Nanobody substitutions against a PucR family transcriptional regulator

The target, from Priestia megaterium: MLLRQSAGFQENHDLLYHYEKLKEYDKKKELIETLTVYIEENGEGSTAAKKLFIHRNTLSYRLDRIQSITGKDPRKVKDLLELYVALLLSKIS

The starting nanobody, numbered sequentially like the target: QVQLQESGGGLEQAGDSLRLSCAASGLTSSNYIMGWFRQAPGKEREFVAYIDWGDGSTYYTNSVKGRFTISRDNAKNTVYLQMNSLKPEDTAVYYCARRDVPDYYGDGPDPLYWGQGTQVTVSS

Backbone model:
């Protein structure tokens, strides 16, 4: 019981920690903007890239950067949901 | 030194058509995207239309789909926005934009260039 409760608490802290690292690395706010639009476009990379006015290769690179920093792959539904929750929590502060 | 020059803006009636042009100069790359944005009074600049200069693929924001068409003339380095069935909510300053595509894998510079804007006003 205690280990399970501790794991849940640690997972929430890990998610917020990794998201805050993304914000720290993202000096021009390009990755946060990319994540936001990618979520708005339901994880559809082609439409997200066009809405961001970037080439699809640039989008792919930015998504790889988000994964490298956060450990969450935005192309996977569960991971994208976790990133979205972290983004929303950051806005509430 | 990339320079973008819009033209063709003006005052139109609802239901009319208008064609915008954007001539680009100072270009040295063959790999870029071009498009149109617009900014209504008191609002943020919003995406309108996109064309990939390489493969010619296009994309439109939902509010203009079926009414606006982006196209290009490669020989003139010019992009066009044909705006049909104009509505008062299309009133805005329209900006031409160009974004260079980075080197392979997307990690090179991809500068964004803007034109000066052309006013489109649609009255009822």
């Amino acid at each position: 019981m205690l280990l399970r409760q501790s794991a849940g608490f640690q997972e929430n802290h890990d998610l917020l920690y990794h998201y805050e690292k993304l914000k720290e690395y993202d000096k021009k706010k390009e990755l946060i903007e990319t994540l936001t639009v990618y979520i708005e476009e339901n994880g559809e990379g082609s439409t997200a890239a066009k809405k961001l006015f970037i080439h699809r290769n640039t989008l792919s690179y930015r998504l790889d950067r988000i994964q490298s920093i956060t450990g969450k792959d935005p192309r996977k539904v569960k991971d994208l949901l976790e990133l979205y929750v972290a983004l929303l929590l950051s806005k509430i502060s | 030194q990339v320079q973008l020059q819009e033209s063709g803006g003006g005052l139109e009636q609802a239901g009319d058509s208008l064609r915008l042009s954007c001539a680009a100069s100072g270009l040295t790359s063959s790999n870029y995207i071009m498009g149109w944005f617009r900014q209504a009074p008191g609002k943020e600049r919003e995406f309108v239309a996109y064309i990939d200069w390489g493969d010619g693929s296009t994309y439109y924001t939902n509010s203009v789909k079926g009414r606006f068409t982006i196209s290009r003339d490669n020989a003139k380095n010019t992009v066009y926005l044909q705006m049909n069935s104009l509505k008062p909510e299309d009133t805005a300053v329209y900006y031409c934009a160009r974004r260079d595509v980075p080197d392979y894998y997307g990690d090179g510079p991809d500068p964004l260039y803007w034109g000066q804007g052309t006013q489109v006003t649609v009255s009822s």

All structures and binding outcomes here were computed, not measured.

1. With serine in place of Asp52 and alanine in place of Gly106, predicted affinity fell below the baseline, the starting design. Asp52, in CDR2, had formed a salt bridge with target Arg56, while Gly106, in CDR3, only grazed the target. The mutant had no reliable pose; losing the charge pair was the likelier cause.

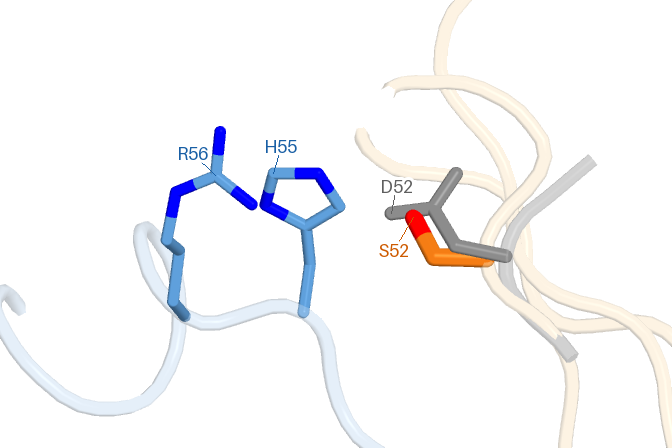
Serine in place of Asp52 near target His55 and Arg56, with the old side chain gray, the new orange and target residues blue. In every panel, a dashed line is a polar contact in that particular model; the text follows the consensus of the predictions, so the two can differ.

2. Leucine in place of Ile33 was expected to make binding neither stronger nor weaker. This CDR1 side chain still lay against target Phe53 and Ile54 and now reached His55, but the extra contact brought no evident benefit.

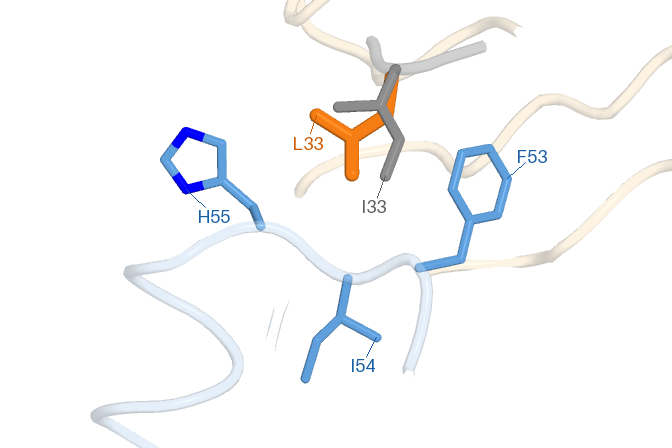
Leucine in place of Ile33, with target Phe53, Ile54 and His55.

3. Tyrosine in place of Gly35 greatly loosened the modelled grip. The CDR1 glycine had sat just within reach of target Phe53, and no dependable pose emerged without it. A ring here probably filled space that Phe53 needed.

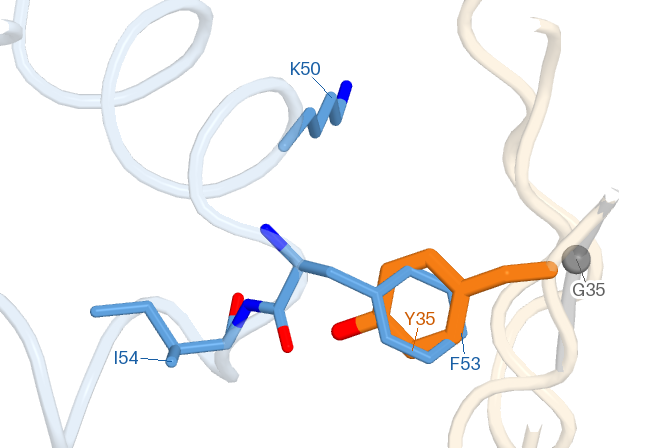
Tyrosine in place of Gly35, laid onto the baseline pose with target Lys50, Phe53 and Ile54.

4. The mutant with tyrosine in place of Arg99, valine in place of Tyr105 and leucine in place of Asp107 was a far weaker predicted binder. Arg99 had packed against target Phe53 and Ile54 despite the like charge of Arg62 nearby, and the other two had touched target Tyr61. With three CDR3 changes and no convincing pose, the cause stayed unresolved.

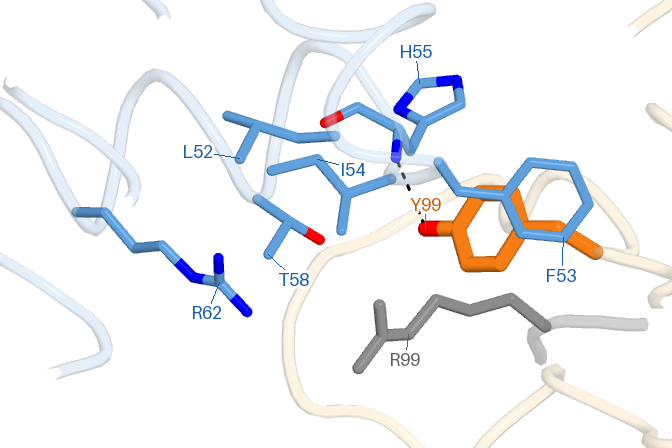
Tyrosine in place of Arg99, with target Leu52, Phe53, Ile54, His55, Thr58 and Arg62.

5. With phenylalanine in place of Tyr32 and valine in place of Ile33, predicted affinity improved, and this became the baseline. Val33 kept target Phe53 and Ile54 and added His55, which binder Phe32 brushed and Asn31 packed against. Binder Val101 gained target Asn57 and Tyr61. Trimming CDR1 may have let both loops settle closer, though neither substitution was tested alone.

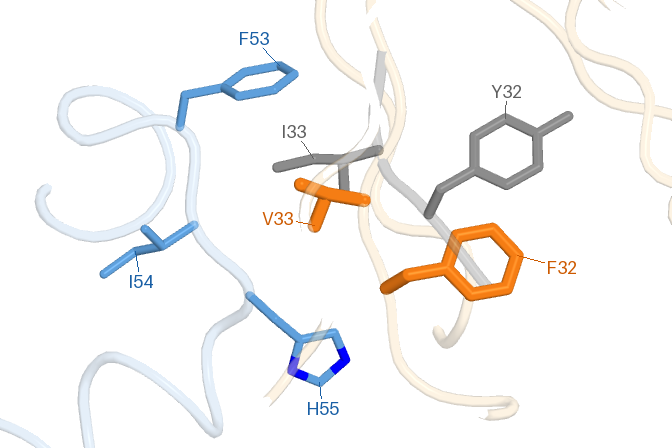
Valine in place of Ile33 and phenylalanine in place of Tyr32, with target Phe53, Ile54 and His55.

6. Isoleucine in place of Val33, serine in place of Gly54 and glycine in place of Pro109 left expected binding about the same. Ile33 kept valine's partners, and the other two barely reached the target. New hydrogen bonds to target His55 and Thr58 may have offset lost CDR3 contacts with Thr58, Tyr61 and Arg65.

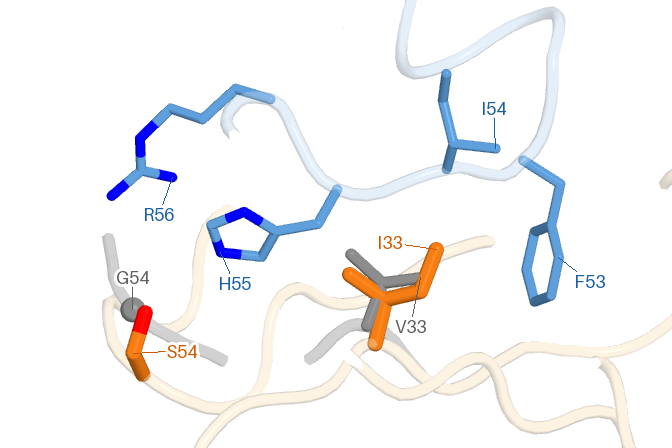
Isoleucine in place of Val33 and serine in place of Gly54, with target Phe53, Ile54, His55 and Arg56.

7. Methionine in place of Ala97 and isoleucine in place of Val101 sharply loosened the predicted hold. Ala97 had rested against target Phe53, and Val101 against His55, Asn57 and Tyr61. Both CDR3 side chains grew and the model found no trustworthy pose, suggesting that at least one site had no room to spare.

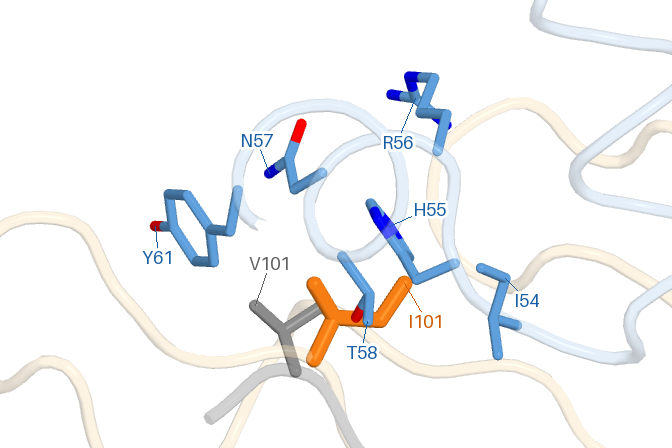
Isoleucine in place of Val101, laid onto the baseline pose with target Ile54, His55, Arg56, Asn57, Thr58 and Tyr61.

8. The mutant with aspartate in place of Ser57 was a stronger predicted binder and was carried forward. The CDR2 serine had only skimmed target Lys50, whereas the carboxylate formed a salt bridge with it. As the sole substitution, it earned the credit, most plausibly through that charge pair.

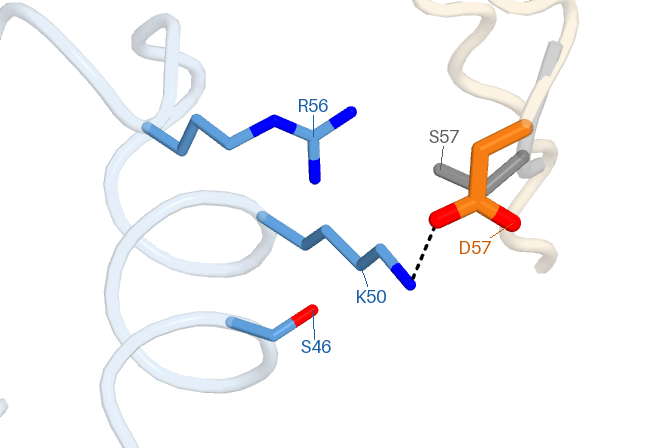
Aspartate in place of Ser57, with target Ser46, Lys50 and Arg56.

9. With tyrosine in place of Asn31, computed affinity stayed at the baseline level. The ring packed against target His55, where the asparagine had lightly touched His55 and Asn57. This part of CDR1 apparently accepted bulk without profiting from it.

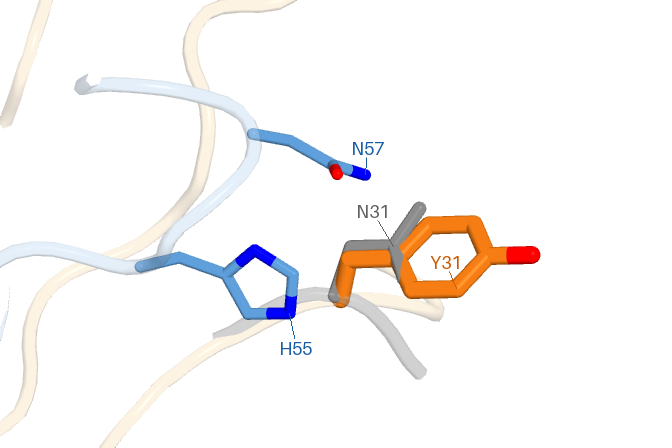
Tyrosine in place of Asn31, with target His55 and Asn57.

10. Tryptophan in place of Asp110 was expected to weaken binding greatly. The CDR3 aspartate had paired with target Arg62, though uncomfortably near Glu30. The indole packed against Glu30 and Tyr61, but the salt bridge went and binder Val101 lost target Asn57 and Tyr61, as if the bulk had displaced the loop.

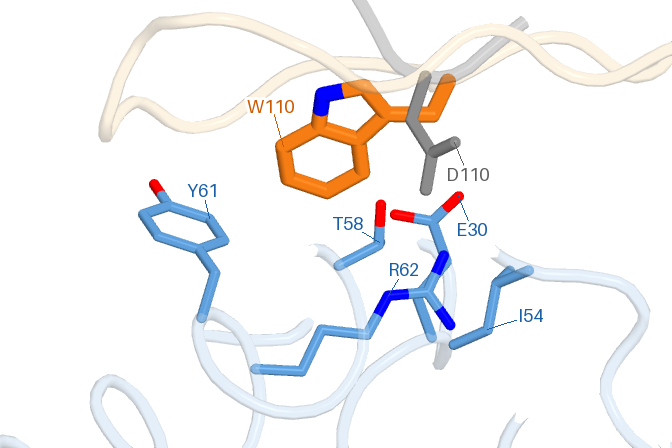
Tryptophan in place of Asp110, with target Glu30, Ile54, Thr58, Tyr61 and Arg62.

11. Tyrosine in place of Asn31, asparagine in place of Asp107 and tryptophan in place of Asp110 loosened the modelled grip. Tyr31 again met target His55, Asn107 grazed Tyr61, and Trp110 lay against Thr58, Tyr61 and Arg62. Binder Val101 lost the same contacts as before, and Pro102 left target Thr58. Why the decline was milder than with tryptophan alone was unclear.

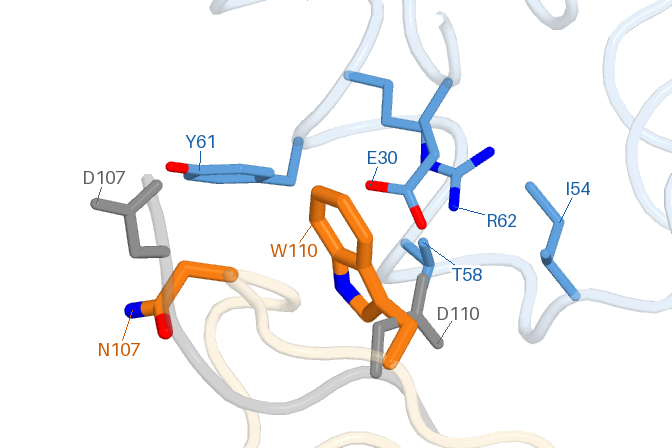
Tryptophan in place of Asp110 and asparagine in place of Asp107, with target Glu30, Ile54, Thr58, Tyr61 and Arg62.

12. The mutant with arginine in place of Tyr50, aspartate in place of Pro102 and serine in place of Gly106 was a stronger predicted binder and became the baseline. In CDR2, Arg50 preserved tyrosine's packing on target Lys50 and Phe53 and its hydrogen bond to the Ile54 backbone, and added another to the Ala49 backbone. Asp102, although near target Glu30, traded packing on Thr58 for a backbone hydrogen bond; Ser106 made no lasting contact. Binder Arg99, Asp103 and Tyr104 gained target Leu52, Tyr61 and Asp26, respectively, while Asp110 lost its salt bridge. The added hydrogen bonds may explain the gain, but no substitution was isolated.

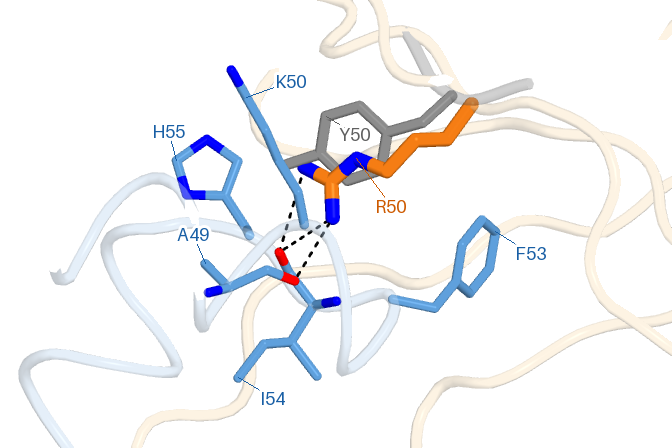
Arginine in place of Tyr50, with target Ala49, Lys50, Phe53, Ile54 and His55.

13. With proline in place of Asp102 and asparagine in place of Asp107, predicted affinity diminished. Proline, which has no amide hydrogen to donate, packed on target Thr58 without the backbone bond. Binder Asp103 lost target Tyr61, and Tyr104 lost Asp26 and Leu31. A hydrogen bond from Asn107 to Tyr61 and the restored Asp110 bridge to target Arg62 apparently did not compensate.

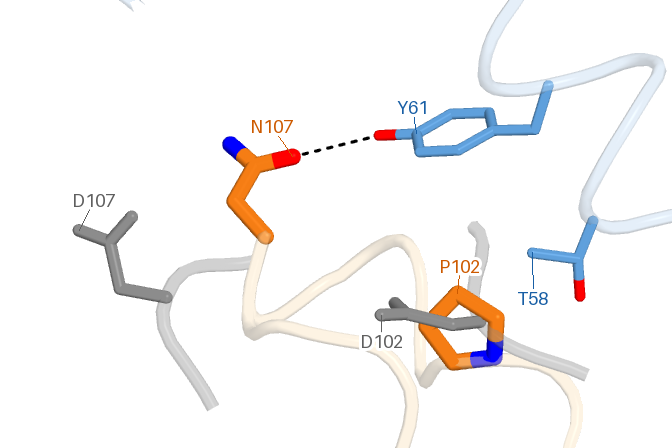
Proline in place of Asp102 and asparagine in place of Asp107, with target Thr58 and Tyr61.

14. Asparagine in place of Asp52 and glycine in place of Asp55 were expected to make binding far weaker. Both CDR2 carboxylates had paired with target Arg56, and no credible pose remained without them. Together with the first mutant, this suggested that Arg56 needed acidic partners.

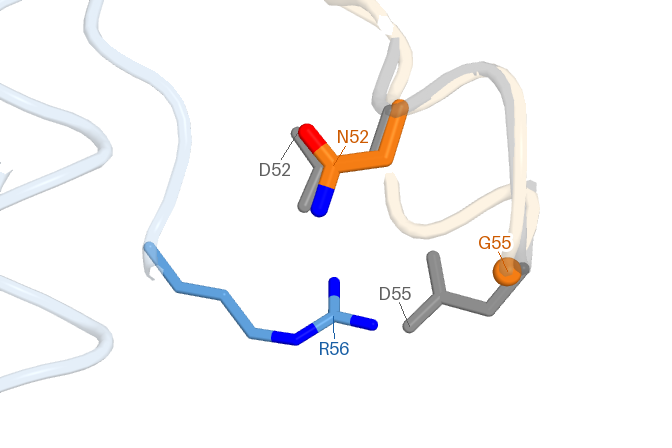
Asparagine in place of Asp52 and glycine in place of Asp55, laid onto the baseline pose with target Arg56.

15. Aspartate in place of Gly54, glycine in place of Ser106 and asparagine in place of Asp107 kept the predicted grip much as it was. Asp54 hydrogen-bonded to target His55 and gave Arg56 another salt bridge, while Gly106 bonded through its backbone to target Lys28, which Asn107 brushed. Binder Val33, Asp103 and Tyr104 lost target Ile54, Tyr61 and Asp26, respectively, perhaps cancelling the gains.

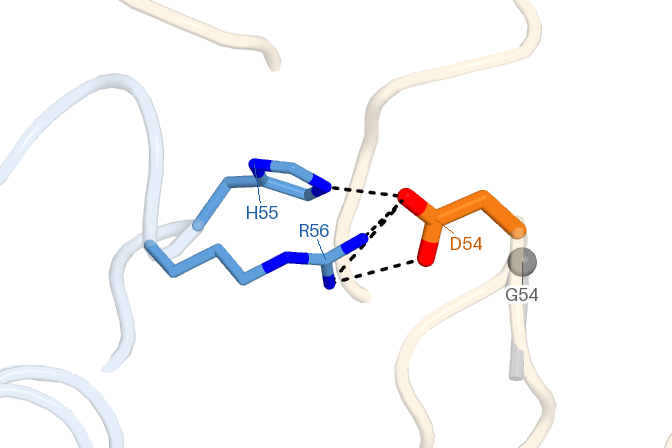
Aspartate in place of Gly54, with target His55 and Arg56.

16. The mutant with isoleucine in place of Val33, tyrosine in place of Arg50 and proline in place of Asp102 was a weaker predicted binder. Ile33 kept the same partners, but the hydrogen bonds to target Ala49 and Thr58 disappeared, and CDR3 lost Asp26 and some packing on Tyr61. Proline at 102 was common to this decline and that of mutant 13, which implicated it without proof.

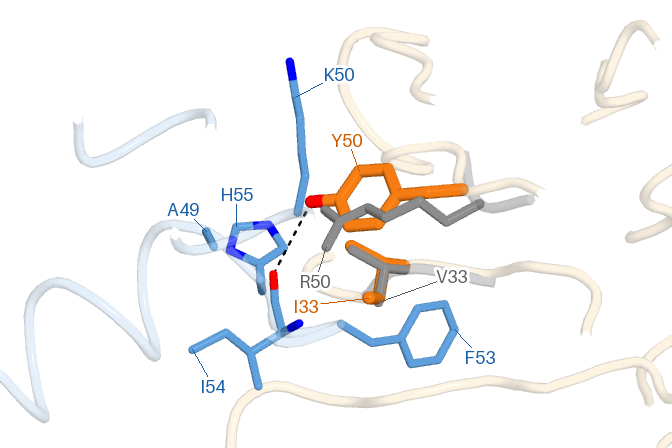
Tyrosine in place of Arg50 and isoleucine in place of Val33, with target Ala49, Lys50, Phe53, Ile54 and His55.

17. With glutamate in place of both Asp100 and Asp103, computed affinity was retained. The longer acids behaved like the shorter ones, Glu100 grazing target Thr58 and Glu103 lying against Tyr61. New CDR3 contacts with target Tyr25 and Lys28 came as binder Val33 lost target Ile54, with no net benefit.

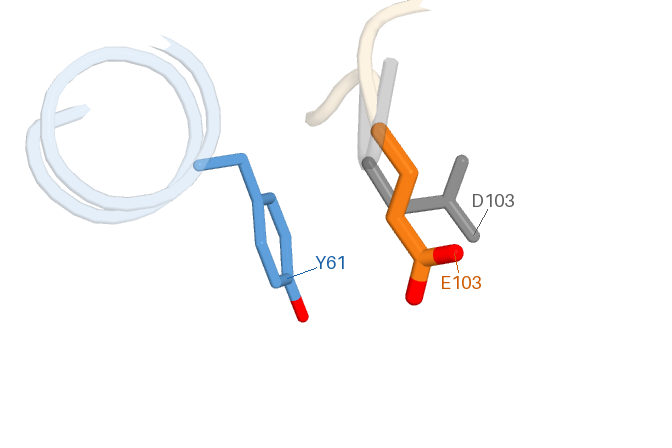
Glutamate in place of Asp103, with target Tyr61.

18. Tyrosine in place of Phe32 and proline in place of Val33 were expected to weaken binding severely, and gave no reliable pose. Val33 had covered target Phe53, Ile54 and His55, and Phe32 had brushed His55. Since the starting design had tolerated Tyr32, distortion of the CDR1 backbone by proline was the likelier explanation.

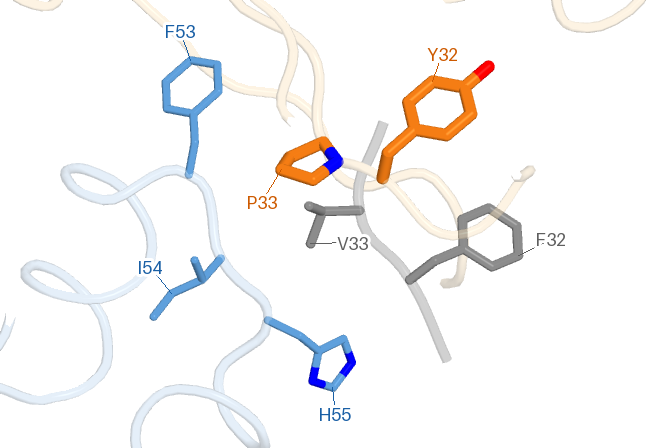
Proline in place of Val33 and tyrosine in place of Phe32, with target Phe53, Ile54 and His55.

19. Tryptophan in place of Asp110, on the newer baseline, greatly loosened the modelled grip and left no convincing pose. Here the aspartate had no salt bridge to lose, only a like-charge approach to target Glu30, which pointed again to bulk disturbing CDR3.

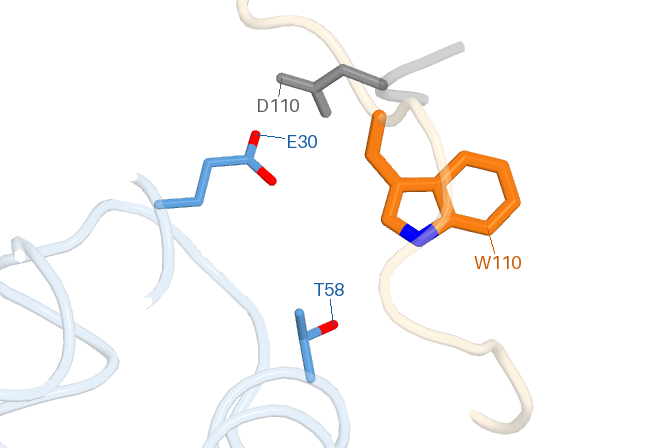
Tryptophan in place of Asp110, with target Glu30 and Thr58.

The best design was mutant 12, carrying Phe32, Val33, Arg50, Asp57, Asp102 and Ser106. It was predicted to bind far better than the start, with moderate confidence in its interface.

Its sequence: QVQLQESGGGLEQAGDSLRLSCAASGLTSSNFVMGWFRQAPGKEREFVARIDWGDGDTYYTNSVKGRFTISRDNAKNTVYLQMNSLKPEDTAVYYCARRDVDDYYSDGPDPLYWGQGTQVTVSS

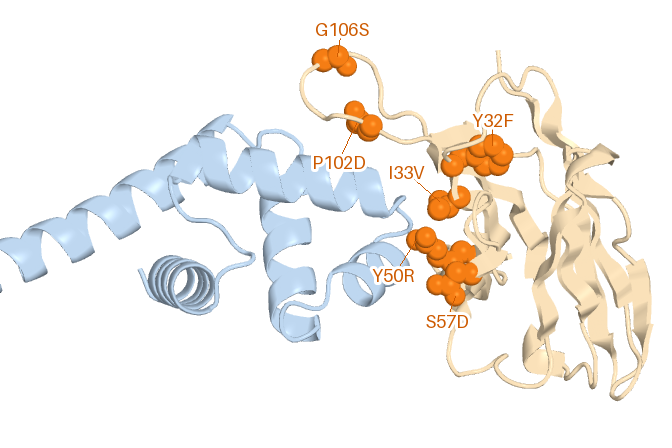
The final complex, with the target pale blue, the binder pale orange and side chains that differ from the start as orange spheres.

The predictions favored a snug pocket for target Phe53, lined by binder Val33, framework Phe37 and Phe47, Arg50, Ala97, Arg99 and Leu112, with glycine kept at 35 and an aliphatic side chain at 33. They favored acids at binder 52 and 55 facing target Arg56, and at 57 facing Lys50, with arginines at 50 and 99 bonding to the target backbone. In CDR3 they favored compact Val101 against target His55, Asn57 and Tyr61, Asp102 with its backbone bond to Thr58, either acid at 103, and Tyr104 reaching Asp26.

They disfavored large side chains at binder 35 and 110, enlarging 97 and 101 together, stripping the CDR2 acids, and combinations that introduced proline at 33 or 102. Extra contacts around target His55 were not enough on their own to improve predicted binding.